Target, the peptidase S24/S26A/S26B/S26C domain-containing protein from Bacteroidales (possibly one domain of it): MDIKDRLKEIRDYAKMGQTNFEKHTGISSGYFNKVKSSIGSDTILKIINKFPEINVDWLITGKGEMLKKTEAEKPSINYIHKGSPYYNVDFIGGFDLVLNDQTLNPDYYIDFAPFNKDGVVWCNLTGHSMEPELSNGDYIAMKEMTDPIEYLPYGEVYGFITNSYRTVKRMGKSDKDGFIRLIPTNKSPEYSDQDIPISMIRKVYAVLGSMHRLF

Starting design, a 70-residue minibinder: MKRYDGPLEETEDQKEIRRILRKYKRILRKKGKKATDKVAKELAEELKSKGIDEKKISEAVENLKMVFLR

Below, residues numbered above 70 are the target's and the rest are the binder's. The site centres on the target strand from Val207 to Leu214, which pairs with a short binder strand. Glu133, Leu134 and Phe112 lie by the binder's N-terminus, while Tyr79, Ile80, Asp107 and Tyr108 meet its helices. All structures and binding effects here, however plausible, are computed rather than measured.

## Trial 1

Problem: What does Tyr4Gln/Glu10Tyr/Asn63Arg do to the starting design?

Solution: It is predicted to be harmful, and no reliable pose emerges. Losing Tyr4's packing against target Phe112 and Phe115, or Asn63's hydrogen bond to Tyr79, could be responsible.

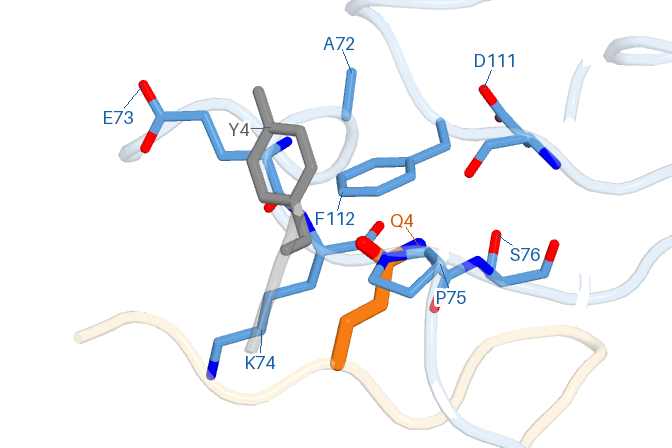
Tyr4Gln overlaid on the earlier pose near Pro75 and Phe112, with the old side chain gray, the new orange and target residues blue. The close-ups each come from a single predicted structure, whose polar contacts are dashed; the discussion ignores those that don't recur across predictions.

## Trial 2

Problem: How does Leu8Phe/Glu10Met/Gln14Leu fare?

Solution: The variant is less likely to bind, by the model, and its placement is uncertain. Leu8 normally nestles among target Ile77, Ile110, Tyr139 and Met211, where phenylalanine may be too bulky.

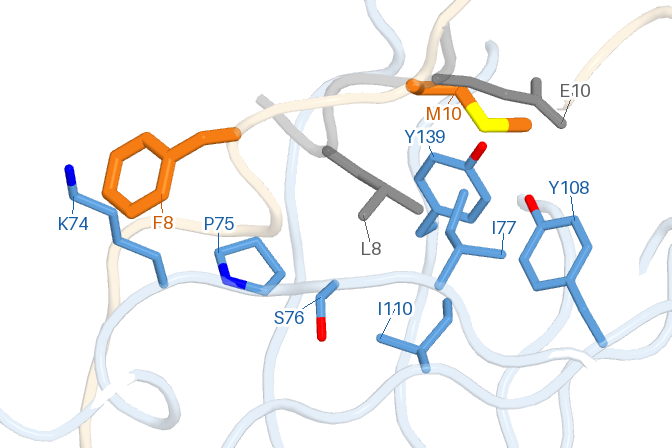
Leu8Phe/Glu10Met overlaid on the earlier pose near target Ile77 and Tyr139.

## Trial 3

Problem: What follows from Pro7Ser/Leu8Ser/Arg18Leu?

Solution: The set is predicted to be deleterious. No dependable structure shows why, but small, polar serine probably cannot replace Leu8 in its hydrophobic pocket.

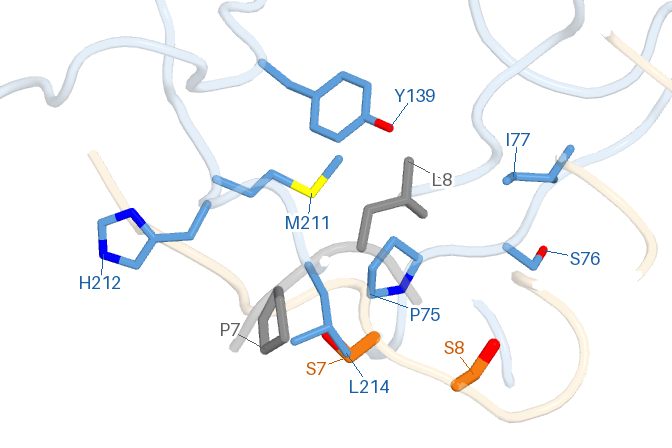
Pro7Ser/Leu8Ser overlaid on the earlier pose near target Met211 and Leu214.

## Trial 4

Problem: What is the effect of Glu10Ile/Gln14Asp?

Solution: The pair is predicted to be beneficial and is carried forward. In the first helix, Asp14 retains a hydrogen bond to target Tyr79 and adds packing against Ile77. Loop residue Ile10 only grazes Ile77, Tyr108 and Tyr139, but removing a charge there may help. Binder Lys56 and Glu59 also gain hydrogen bonds to the target backbone.

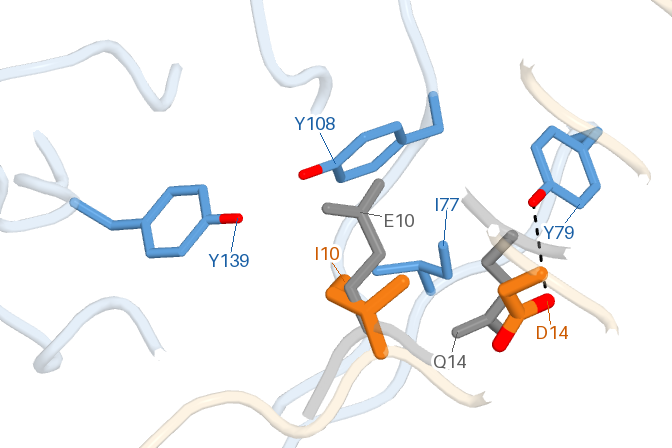
Glu10Ile/Gln14Asp beside target Ile77, Tyr79 and Tyr108.

## Trial 5

Problem: Does Lys2Thr/Arg3Lys/Glu62Phe help or hurt?

Solution: It is predicted to be harmful. Beforehand, Lys2 pairs with the target strand, Arg3 bonds to the Pro132 backbone and Glu62 rests against Ile80. Without a trustworthy new pose, the cause stays open.

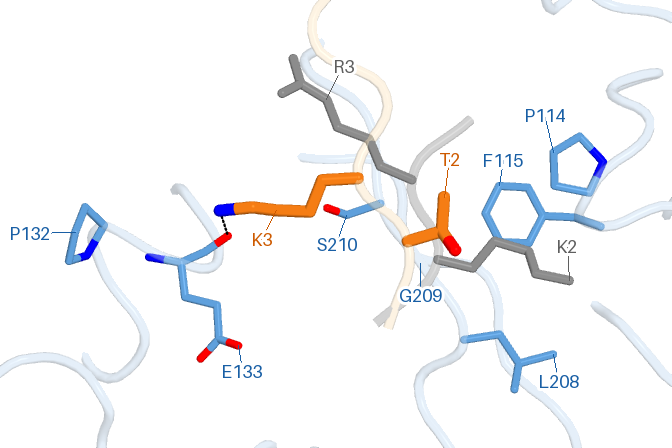
Lys2Thr/Arg3Lys near target Phe115, Pro132 and Ser210.

## Trial 6

Problem: What happens with Arg3Met/Ala60Tyr?

Solution: Binding is much less likely, by the model, which cannot place the variant reliably. Methionine cannot make Arg3's side-chain hydrogen bond, and tyrosine may crowd the third helix near target Tyr79.

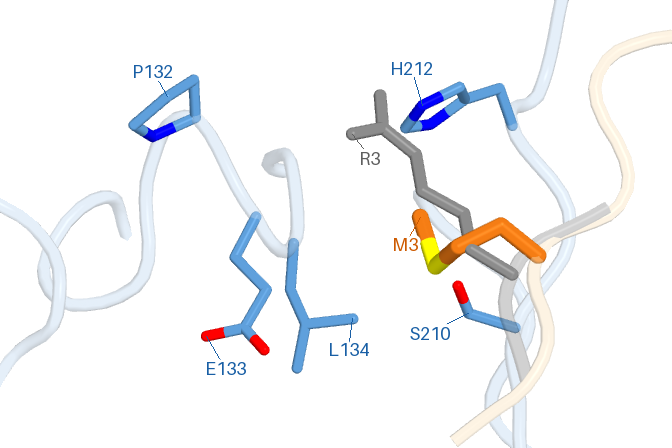
Arg3Met near target Pro132, Glu133 and Leu134.

## Trial 7

Problem: How does Arg3Leu/Pro7Glu/Glu59Gln compare with the best design so far?

Solution: It is predicted to be helpful, and all three mutations stay. Leu3 trades the Pro132 bond for packing against target Glu133, Leu134, Val157 and Val207, largely replacing Met1 on this mostly hydrophobic patch. Binder Gly6 gains backbone bonds to Ser210 and His212. Positions 7 and 59 keep their contacts, though losing proline may favor strand pairing.

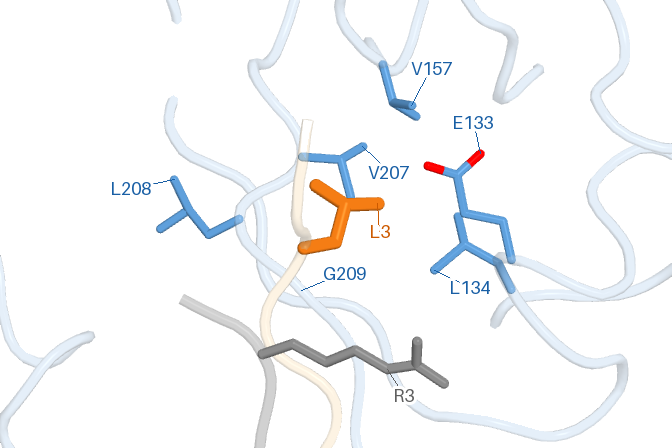
Arg3Leu near target Leu134, Val157 and Val207, with the old binder overlaid on the new pose.

## Trial 8

Problem: What does Gly6Val/Ile17Val/Lys56Leu change?

Solution: The design becomes less likely to bind, by the model. Val6 gains packing against target Phe112 and Met211 but loses the Ser210 backbone bond, and Leu3 cedes most of its patch. Val17 and Leu56 still touch Tyr79, although Lys56's bond to Ile77 disappears.

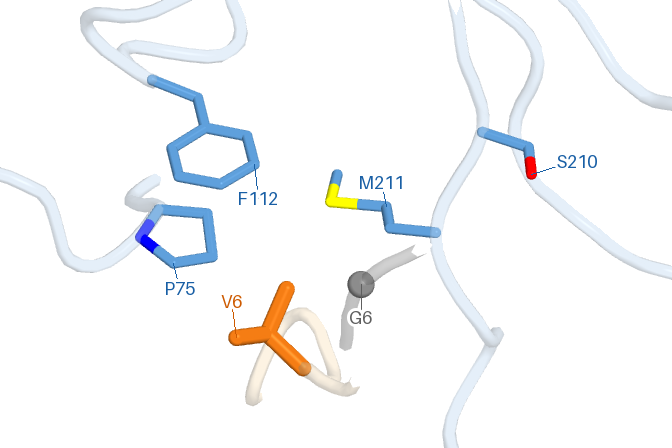
Gly6Val beside target Phe112, Ser210 and Met211.

## Trial 9

Problem: What comes of Met1Asn/Gly6Met/Lys15Ile?

Solution: It is predicted to be strongly deleterious, with no convincing pose. Met1 and Lys15 have little target contact to lose, so suspicion falls on a long side chain disturbing the strand at position 6.

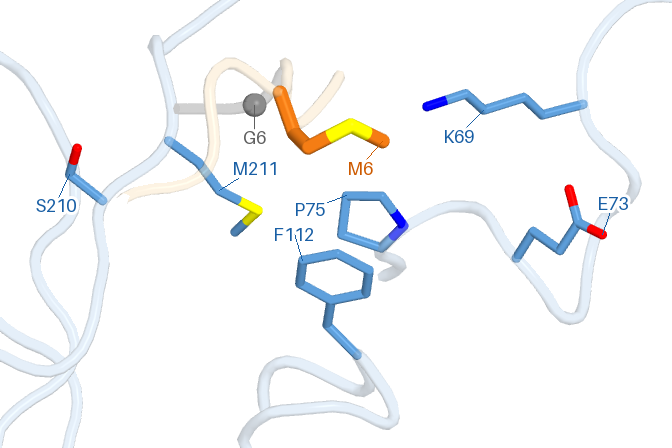
Gly6Met near target Pro75, Phe112 and Met211.

## Trial 10

Problem: How does the design respond to Lys2Pro/Asp5Asn/Arg18Val?

Solution: It is much more likely to bind, by the model, and becomes the best design so far. Val18 gives up hydrogen bonds to target Tyr86 and Tyr139 but still packs against Tyr108, and it removes a positive charge near Arg213. Asn5 exchanges a His212 bond for bonds to Ser210 and the Glu133 backbone. Position 2 has no lasting contact before or after. Reduced repulsion and the new bonds may both contribute.

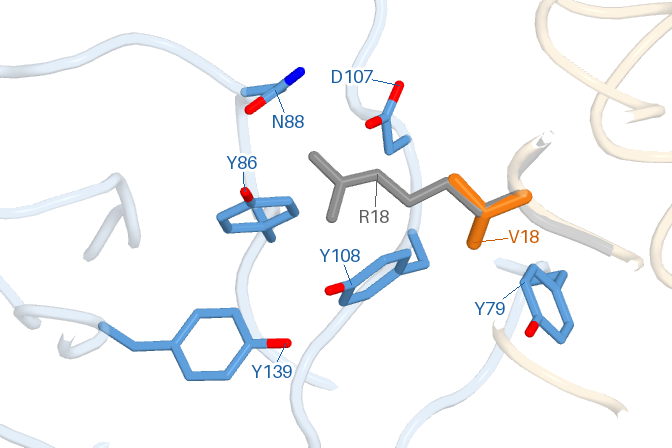
Arg18Val among target Tyr86, Tyr108 and Tyr139.

## Trial 11

Problem: What is the effect of Tyr4Ser/Glu9Val/Lys15Phe?

Solution: The combination is predicted to be very harmful. Ser4 loses the ring's packing against target Phe112, Phe115 and Met211, and Val9 forfeits a salt bridge to Lys74. Phe15 simply preserves contact with Phe215.

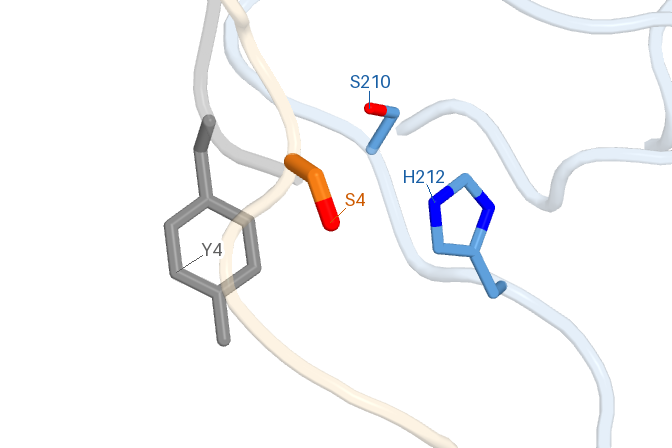
Tyr4Ser near target Ser210 and His212, with the old binder overlaid on the new pose.

## Trial 12

Problem: Where does Tyr4Ala/Asp14Pro lead?

Solution: It is predicted to be deleterious. Ala4 loses steady target contact, the pose shifts and Gly6's strand bonds disappear. Pro14 swaps its Tyr79 hydrogen bond for broader packing, which apparently does not compensate.

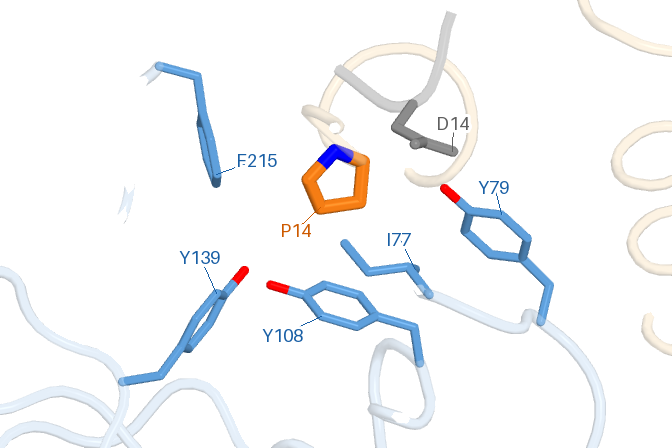
Asp14Pro among target Ile77, Tyr79, Tyr108 and Phe215.

## Trial 13

Problem: How does Gly6Ile/Leu8Ile/Val18Arg fare?

Solution: By the model, it is far less likely to bind. Strand pairing survives, but Ile8 loses contact with target Ser76 and Ile110. Arg18 still touches Tyr108 and may revive the repulsion with Arg213. No single mutation can be blamed.

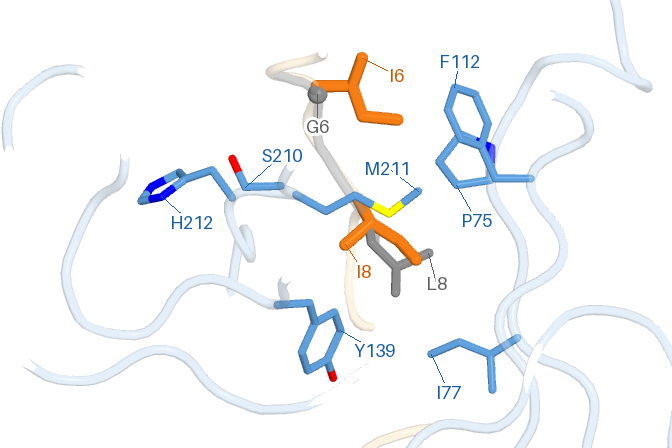
Gly6Ile/Leu8Ile near target Ile77, Phe112 and Met211.

## Trial 14

Problem: What happens with Gly6Val/Glu9Asp?

Solution: The pair is predicted to be highly deleterious. Val6 gains hydrophobic contacts but loses backbone bonds to target Ser210 and His212. Asp9 keeps the charge yet loses the Lys74 salt bridge, perhaps because it is too short.

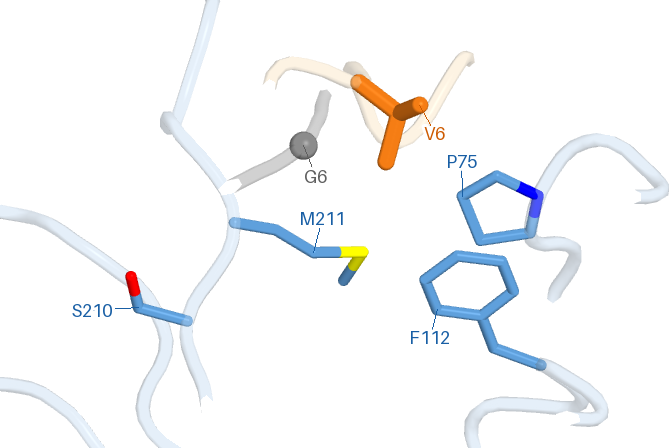
Gly6Val beside target Pro75, Ser210 and Met211.

## Trial 15

Problem: Does Glu7Asp/Arg22Gly/Lys25Met help or hurt?

Solution: It is predicted to be very harmful, and the pose is unresolved. The mutations remove the side chains that form a salt bridge with target Asp107 and a hydrogen bond to Pro106. Glycine may also destabilize the first helix.

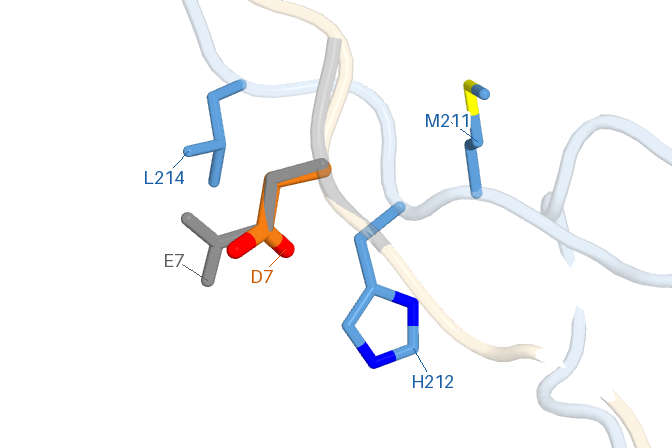
Glu7Asp near target His212 and Leu214.

## Trial 16

Problem: What follows from Glu7Tyr/Arg29Tyr/Lys56Leu?

Solution: The set is predicted to be neutral and is not kept. Tyr7 adds packing against target His212, and Leu56 against Tyr79, possibly offsetting the loss of Arg29's hydrogen bond to Asn105.

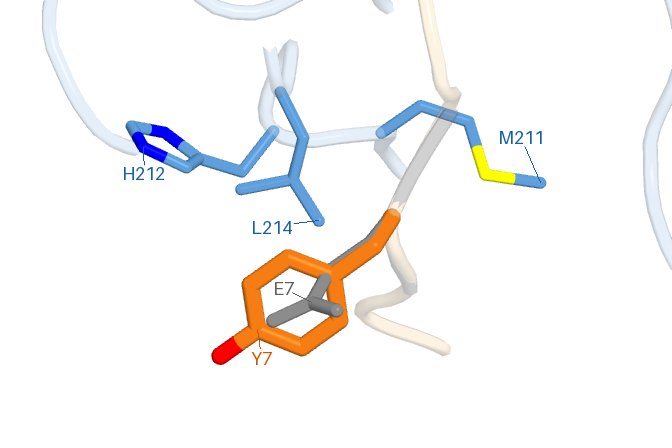
Glu7Tyr beside target His212 and Leu214.

## Trial 17

Problem: What does Glu7Asn/Leu8Glu do?

Solution: It makes binding far less likely, by the model. Asn7 bonds to the target Arg213 backbone, but Glu8 leaves the pocket, the pose shifts and Leu3 loses packing. Burying a charge at position 8 is probably too costly.

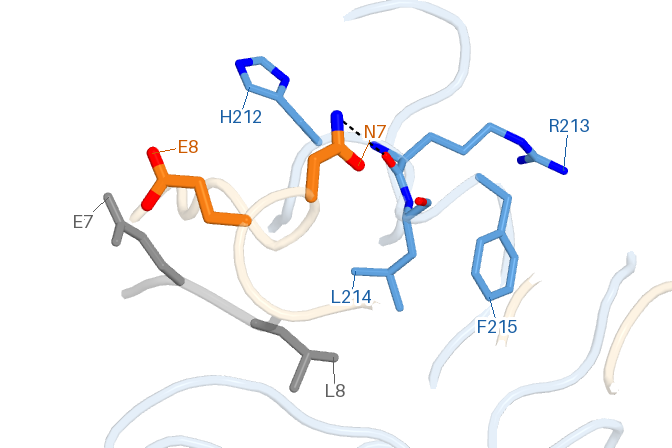
Glu7Asn/Leu8Glu near target Arg213 and Leu214, with the old binder overlaid on the new pose.

## Trial 18

Problem: How does Leu3Phe/Gln59Trp compare with the best design so far?

Solution: It is predicted to be strongly deleterious. Phe3 keeps leucine's contacts and adds target Leu208 and Gly209, while Trp59 still meets Ile80, so the contacts do not explain the result.

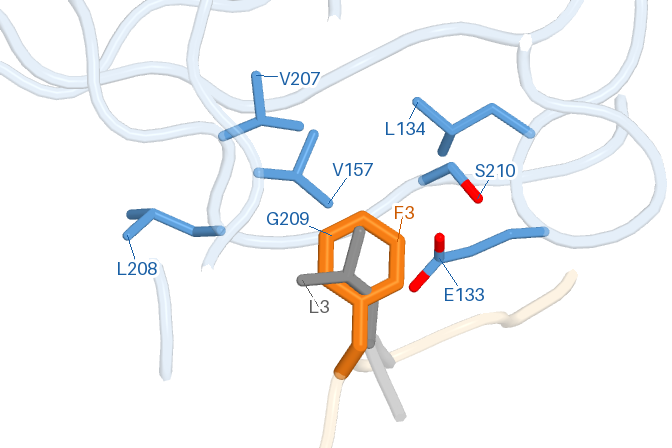
Leu3Phe among target Leu134, Val157 and Val207.

## The resulting design

The overall best combines the mutations of trials 4, 7 and 10 and is much more likely to bind than the start, by the model: MPLYNGELEITEDDKEIVRILRKYKRILRKKGKKATDKVAKELAEELKSKGIDEKKISQAVENLKMVFLR

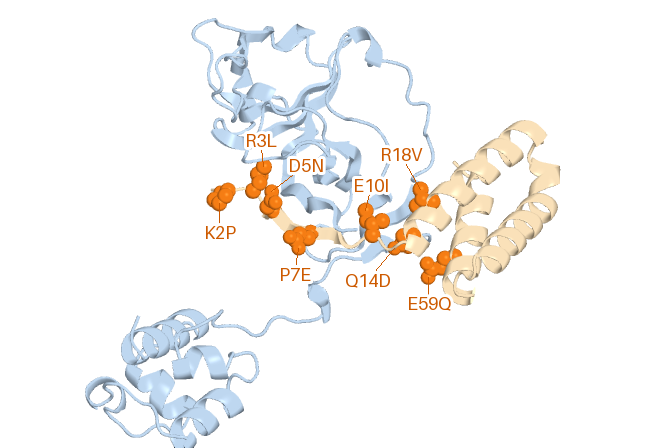
The whole final complex, with the target pale blue, the binder pale orange and side chains that differ from the start as orange spheres.

## What this target wants

The predictions favor a binder strand paired with target Ser210, His212 and Leu214. It is anchored by leucine at positions 3 and 8 and an aromatic ring at 4, with hydrogen-bonding Asn5, glycine at 6 and Glu9 reaching target Lys74.

Beyond the strand, they favor hydrophobic Ile10, Asp14 bonding to target Tyr79, uncharged Val18 against Tyr108, and Arg22 and Lys25 facing Asp107 and Pro106. The third helix adds contacts with Tyr79 and Ile80.

They argue against side chains at position 6, polar residues at 8, small residues at 4 and positive charge near target Arg213, and extra bulk is no guarantee of improvement. Because every trial combines mutations, these preferences for single positions remain inferences.